Engineer: The target is a DUF4325 domain-containing protein from Bacteroides, possibly just one domain of it.

Target sequence: MEKNRLAIQLTAAHRGVGSTLFTGRPEGRKVREELKLDEMDQKDYEYNVYIPSGTTSINASFFLGLFFNSIKALGSVDTFKKKYLIDLSQVEKPLRPFIERNLKECFRKAENEMNDSTGLD

Starting minibinder: DEDERRRTRIIIRIMRRIARRAIRRLYRLAEQGNPTKIIRIAEPFIRILDFLFDRYEDNPEVRRALDRLESILNRVAIRLLKRMDD

Folding the sequences together gives this model.
């Protein structure tokens, strides 16, 4: 039987009123705090992270504010991806390939920042 | 210092040109209801926006220009989403 994944729901409010874009590293850190992801990183669960309807872009700055500390705590992007599945089922179907490309760039930048930070931490 | 302010002005001017060109083209495509083509054309502009956020987020003048560019792209995105409901 497959493991059940617990839901983490991102919302339109996390983008800001009237916005379709997730942007800004401080904004990502604020959402991280609201979702209590430091605690979730330590639990032995896997999660689906739902991207809400009406999202047209996820910028790497926001992604890193939200998840870089999880990636660092878990040790790698690959381990992060096993624990946190980014789920696009709520995103309008024509936009999903675009969001998928956004996420690929987000993970590339996370790996670069991991490599840079391991030198003298 | 004066070189950094001049670079800031140049970056903001480039961003405004990108916004005007992208907006007119994307509005026309949104009226046609072709989301695949809109995504293809928008992708390089979104990559430029992300690069500038990454490199210049601590520069208040560039950040304000980024917020304006983002707002413009967001209006295009809202029109696209509305057309997809039709």
């Amino acid at each position: 039987m497959e493991k059940n994944r617990l839901a983490i729901q991102l919302t339109a409010a996390h983008r800001g009123v009237g916005s379709t874009l997730f942007t800004g590293r401080p904004e990502g850190r604020k959402v991280r705090e609201e979702l209590k992801l430091d605690e979730m990183d330590q639990k032995d669960y896997e999660y689906n992270v739902y991207i809400p309807s009406g999202t047209t872009s996820i910028n790497a700055s926001f992604f890193l504010g939200l998840f870089f500390n999880s990636i660092k705590a878990l040790g790698s992007v690959d381990t992060f991806k096993k624990k946190y599945l980014i789920d696009l089922s709520q995103v309008e179907k024509p936009l999903r390939p675009f969001i998928e490309r956004n996420l690929k760039e987000c993970f590339r930048k996370a790996e670069n920042e991991m490599n840079d930070s391991t030198g003298l931490d | 210092d004066e070189d950094e302010r001049r670079r800031t002005r140049i970056i903001i001017r480039i961003m405004r040109r990108i916004a005007r060109r992208a907006i007119r083209r994307l509005y026309r495509l949104a009226e046609q209801g072709n989301p695949t083509k809109i995504i293809r054309i928008a992708e390089p502009f979104i990559r430029i926006l992300d690069f500038l956020f990454d490199r210049y987020e601590d520069n208040p003048e560039v950040r304000r220009a980024l917020d304006r560019l983002e707002s413009i792209l967001n209006r295009v995105a809202i029109r696209l989403l509305k057309r997809m409901d039709d």

Analyst: Every structure and outcome here is computed, so effects on binding are at best educated guesses, never measurements.

Engineer: What does E43Q+S71E do to the binder?

Analyst: The modelled interface deteriorates. In the starting design, our template, E43 lies against the target's F98 and pairs with its R101, while S71 has no regular partner. The variant cannot be placed reliably, so either mutation could be responsible.

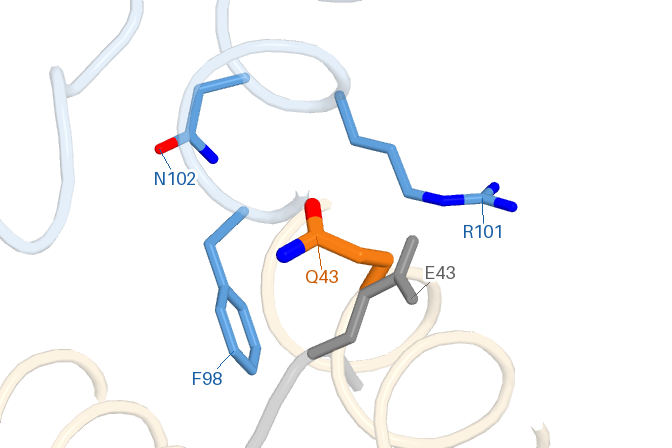
E43Q beside target F98, R101 and N102, with old side chains gray, new ones orange and target residues blue. These views use one predicted model apiece and draw its polar contacts as dashes; the text counts only contacts that most of the models share.

Engineer: And I46V+E57K+E70K?

Analyst: Again the modelled interface deteriorates, leaving the pose uncertain. The template's I46 meets target F98, E57 grazes target R25, and E70 rests on target L21. Lysines may be unwelcome near the target's arginines.

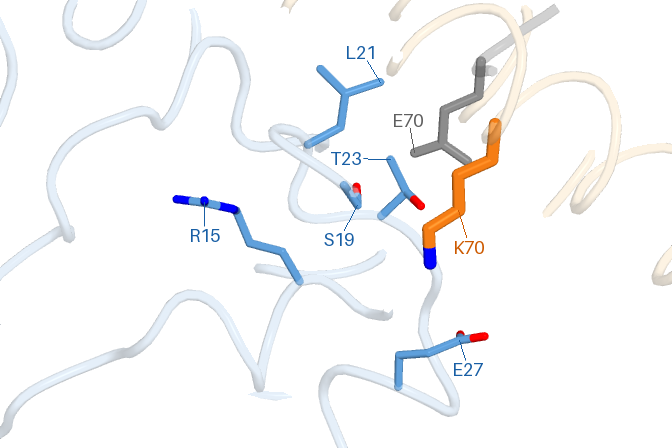
E70K with target R15, S19, L21, T23 and E27.

Engineer: What about D50L+F51V+D54E?

Analyst: The modelled interface deteriorates, and no dependable pose emerges. Binder F51 and D54 make little contact, but D50 hydrogen-bonds to the backbone of target A60 and pairs with target K109. Leucine can do neither, a plausible cause.

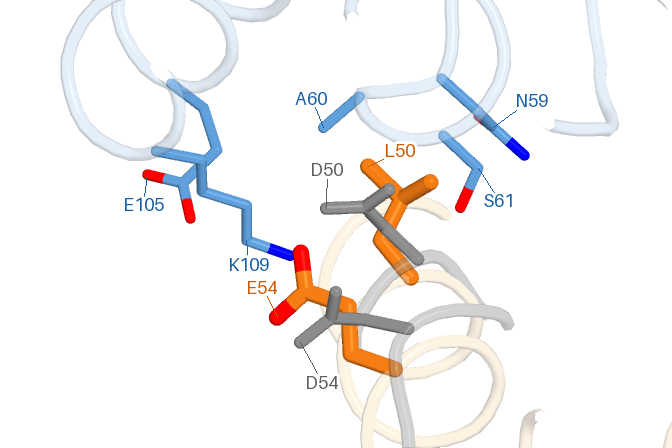
D50L and D54E overlaid on the template's pose, near target N59, A60, S61, E105 and K109.

Engineer: How does L49N+R63T fare?

Analyst: It makes the modelled interface deteriorate, with placement unresolved. Short, neutral threonine cannot reproduce R63's salt bridge to target E27. Binder L49 has no lasting target contact, though a polar replacement might unsettle the binder's own fold.

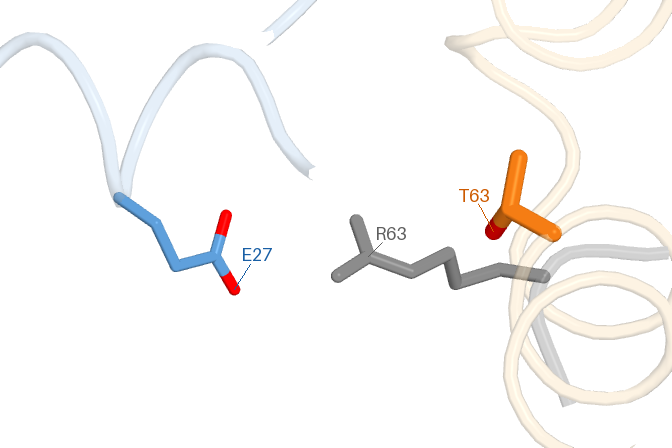
R63T overlaid on the template's pose, beside target E27.

Engineer: Next is D67N+E70L+A77M.

Analyst: The modelled interface improves, and this becomes the template. On helix 3, L70 keeps the contact with target L21, M77 keeps those with target T20 and T56, and N67 stays unengaged. Binder P35 loses target P94. Larger or greasier side chains may fit this surface better, though none is tested alone.

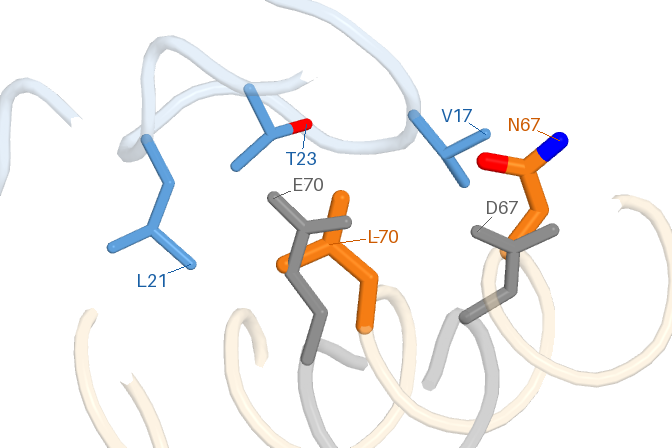
E70L and D67N near target V17, L21 and T23.

Engineer: What follows from I46V+S71E+N74L?

Analyst: The modelled interface deteriorates sharply, with no trustworthy pose. The template's I46 now touches target L21 and S57, and N74 hydrogen-bonds to target T20. Leucine cannot make those bonds, but the new charge at binder position 71 is also a suspect.

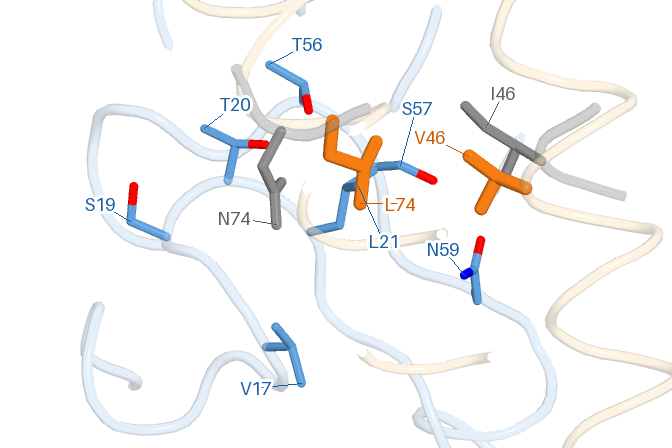
N74L and I46V overlaid on the template's pose, near target V17, S19, T20, L21, T56, S57 and N59.

Engineer: And I46K+E57F+S71K?

Analyst: Here too the modelled interface deteriorates badly, and the pose is doubtful. Lysine at 46 would put a charge against the target's nonpolar L21. Phenylalanine gives up the salt bridge that the template's loop residue E57 makes with target R29.

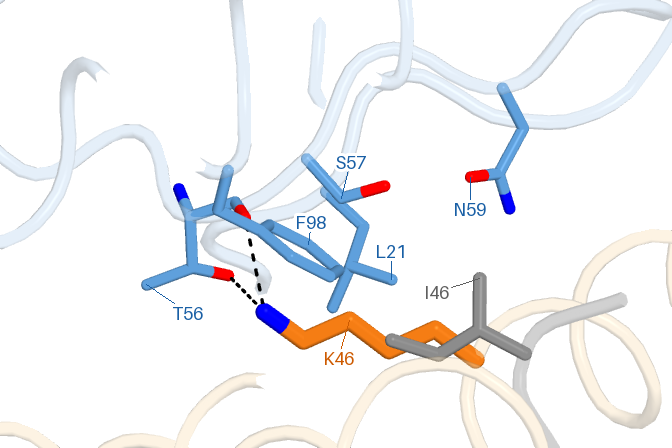
I46K among target L21, T56, S57, N59 and F98.

Engineer: What happens with I39V+E43L+I46V+R63M?

Analyst: The modelled interface deteriorates heavily, leaving no clear placement. The mutations remove the charges that pair with target R101 and E27, and shorten side chains touching target L95, F98 and L21. The losses may add up.

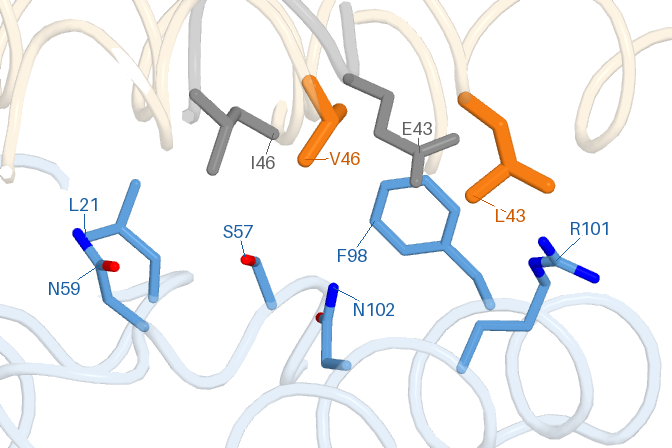
I46V and E43L near target L21, S57, N59, F98, R101 and N102.

Engineer: How about D50N+R63E+M84L?

Analyst: The modelled interface deteriorates greatly, without a settled pose. The template's D50 hydrogen-bonds to target S61, which asparagine may do less well, and M84 covers target P94 and L95. Glutamate at 63 would probably repel target E27.

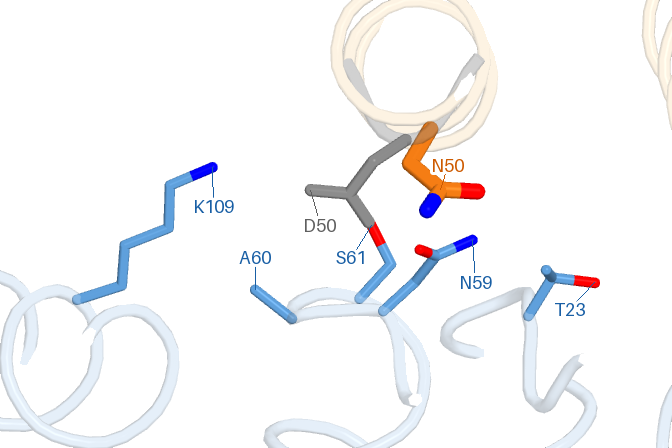
D50N overlaid on the template's pose, near target T23, N59, A60, S61 and K109.

Engineer: Take D54Q+E57R+R63V+N67M.

Analyst: That brings a large deterioration in the modelled interface, and an unreliable pose. Binder D54 and N67 have little contact to lose. However, arginine at 57 would face target R29, like charge against like, and valine cannot pair with target E27.

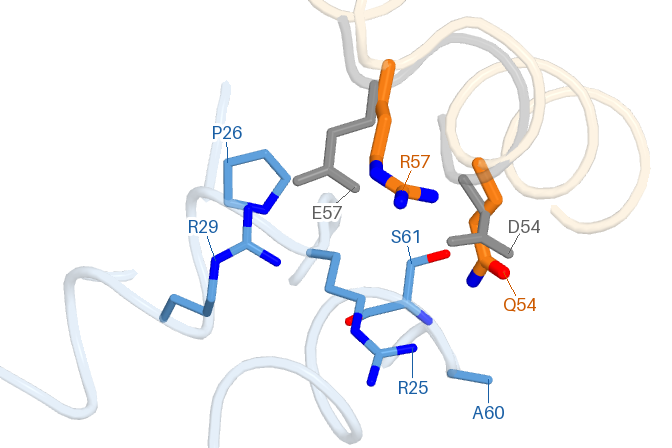
D54Q and E57R overlaid on the template's pose, near target R25, P26, R29, A60 and S61.

Engineer: What does I46E+D54N give?

Analyst: The modelled interface deteriorates steeply, with the binder's position unclear. Template D54 only skims target R25 and S61. As with lysine, a charge replacing I46 beside target L21 may be costly to bury.

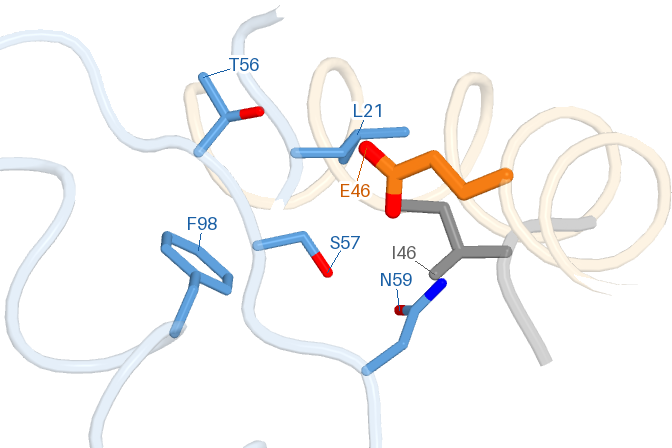
I46E among target L21, T56, S57, N59 and F98.

Engineer: And L70M+L73F+L81A?

Analyst: Once more the modelled interface deteriorates severely, and no firm pose appears. Binder L70 and L73 both touch target L21, while L81 meets target G54 and T56. Phenylalanine might crowd the first site and alanine underfill the second.

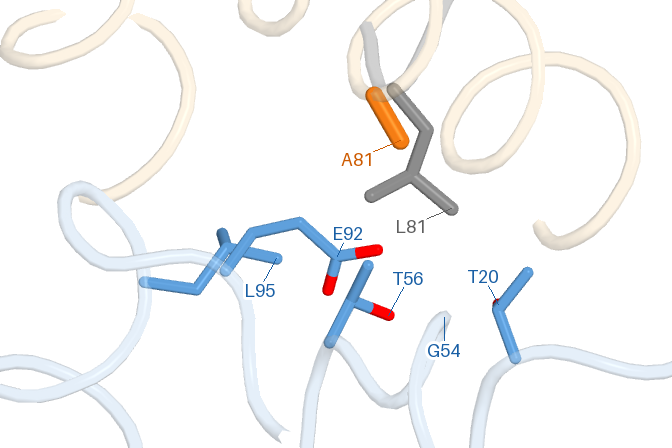
L81A overlaid on the template's pose, near target T20, G54, T56, E92 and L95.

Engineer: What comes of R40E+E43Q?

Analyst: The modelled interface improves greatly, giving a new template. Binder R40 had no steady partner, but E40 takes over the salt bridge to target R101, and both E40 and Q43 lie against target F98. Binder I39 loses target L95, and N74 loses target G18. Unlike in the first round, E43Q comes with a replacement acid, which may explain the difference.

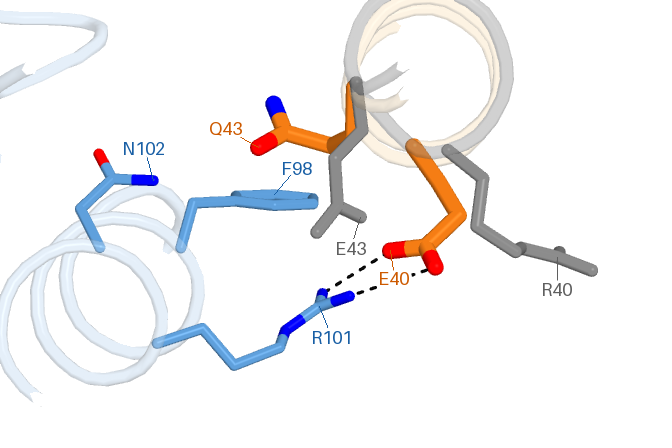
E43Q and R40E beside target F98, R101 and N102.

Engineer: Then I46V+R47N+N74L+I78T?

Analyst: The modelled interface improves, and all four join the template. The pose shifts. L74 trades hydrogen bonds with target S19 and T20 for a largely nonpolar seat among target L21, T56, S57 and F98. N47 gains a hydrogen bond to target E105, T78 reaches target L95, and V46 retains only glancing contacts. Binder I39 and Q43 gain target R101, while T36, E40 and Q43 leave target F98. I46V and N74L earlier fared badly alongside S71E, so their effect apparently depends on context.

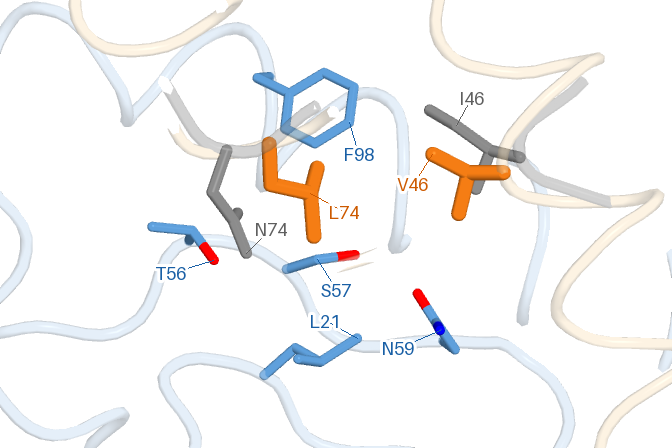
N74L and I46V, with the old binder overlaid on the new pose, near target L21, T56, S57, N59 and F98.

Engineer: What about F53G+R55K+D86A?

Analyst: Again the modelled interface improves, so these carry forward. Glycine gives up F53's contacts with target T23 and G24, and neither K55 nor A86 engages the target. Binder D54 swaps a backbone hydrogen bond to target R25 for a salt bridge and meets target S61, while Q43 regains target F98. Removing the ring may let helix 2 settle closer.

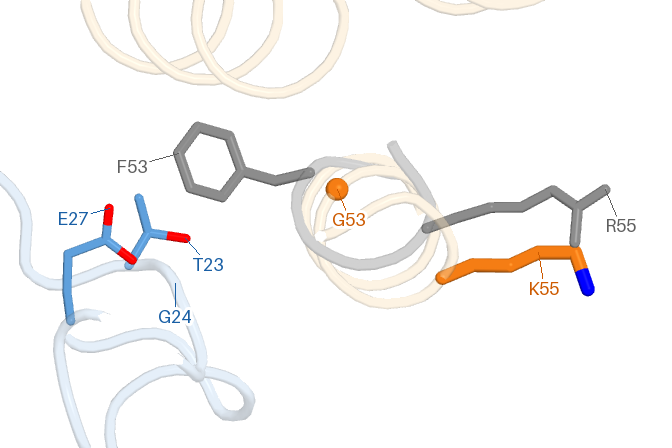
F53G and R55K near target T23, G24 and E27.

Engineer: How does L66M+T78A+L81F do?

Analyst: The modelled interface deteriorates, so the template stays. M66 and F81 make fuller contact with target T23 and L95 respectively, and A78 still touches L95. Binder A42 gains target F98, but Q43 loses it, and binder K82 loses its salt bridge to target E92. Those losses may outweigh the added packing.

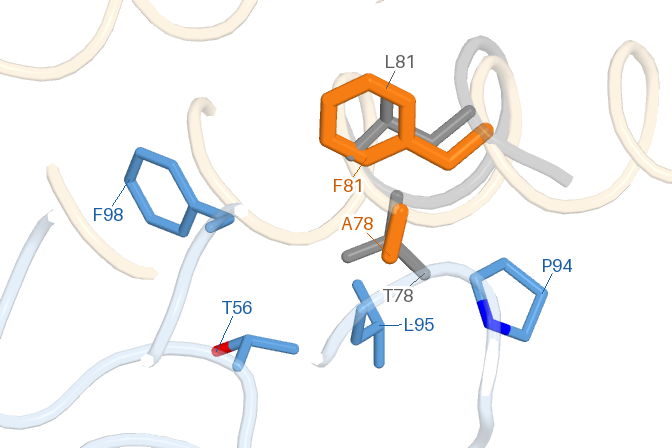
T78A and L81F near target T56, P94, L95 and F98.

Engineer: And T36E+F51Y?

Analyst: The modelled interface is essentially unchanged, and neither is kept. Binder position 36 stays clear of the target, and either ring at 51 merely brushes target K109.

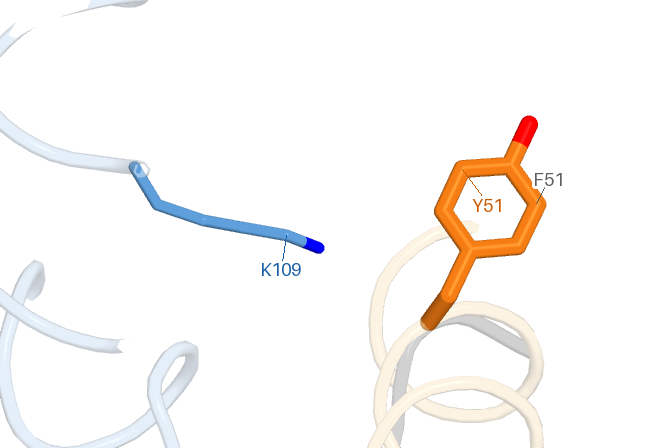
F51Y beside target K109.

Engineer: What does L29A+Q32E+E57I do?

Analyst: The modelled interface holds about steady, and the template stands. Binder positions 29 and 32, on helix 1, remain unengaged. I57 keeps the contact with target P26 but drops the bridge to target R29. Binder E40 pairs with target R101 and A42 meets target F98, while Q43, D54 and L74 lose some packing. The R29 bridge therefore looks dispensable here.

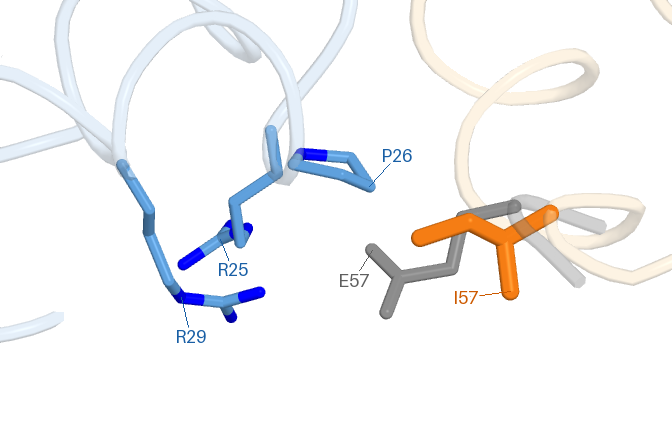
E57I beside target R25, P26 and R29.

Engineer: Which design comes out best overall?

Analyst: The template completed by F53G+R55K+D86A, which also carries D67N+E70L+A77M, R40E+E43Q and I46V+R47N+N74L+I78T. Its modelled interface is confidently placed and greatly improved over the start.

Final sequence: DEDERRRTRIIIRIMRRIARRAIRRLYRLAEQGNPTKIIEIAQPFVNILDFLGDKYEDNPEVRRALNRLLSILLRVMTRLLKRMDA

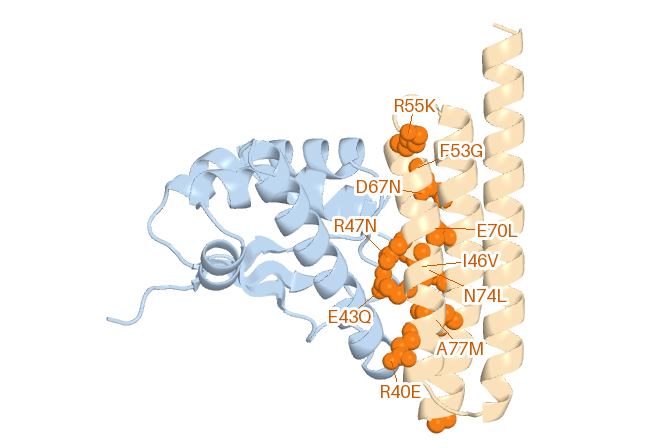
The final complex, target pale blue and binder pale orange, with side chains that differ from the start as orange spheres.

Engineer: What does this target want from a binder?

Analyst: The predictions favor nonpolar side chains over the target's L21 and F98, supplied by binder I39, L70, L74 and M77, with T78 against target L95. Beside these they favor neutral amides: binder Q43 hydrogen-bonding to target N102, and N47 against target E105. Binder D50 supplies a short acid that hydrogen-bonds to target T23, S61 and the A60 and S61 backbone. Complementary charges line the edge, with binder D54, R63, K82 and, less critically, E57 meeting target R25, E27, E92 and R29 respectively. An acid at binder position 40, near target R101, and glycine at 53 each accompany a gain.

The predictions disfavor replacing binder D50 or R63, putting charges at 46 or 71, and placing a positive residue at 57. Since every round combines mutations, these preferences are inferences about single positions.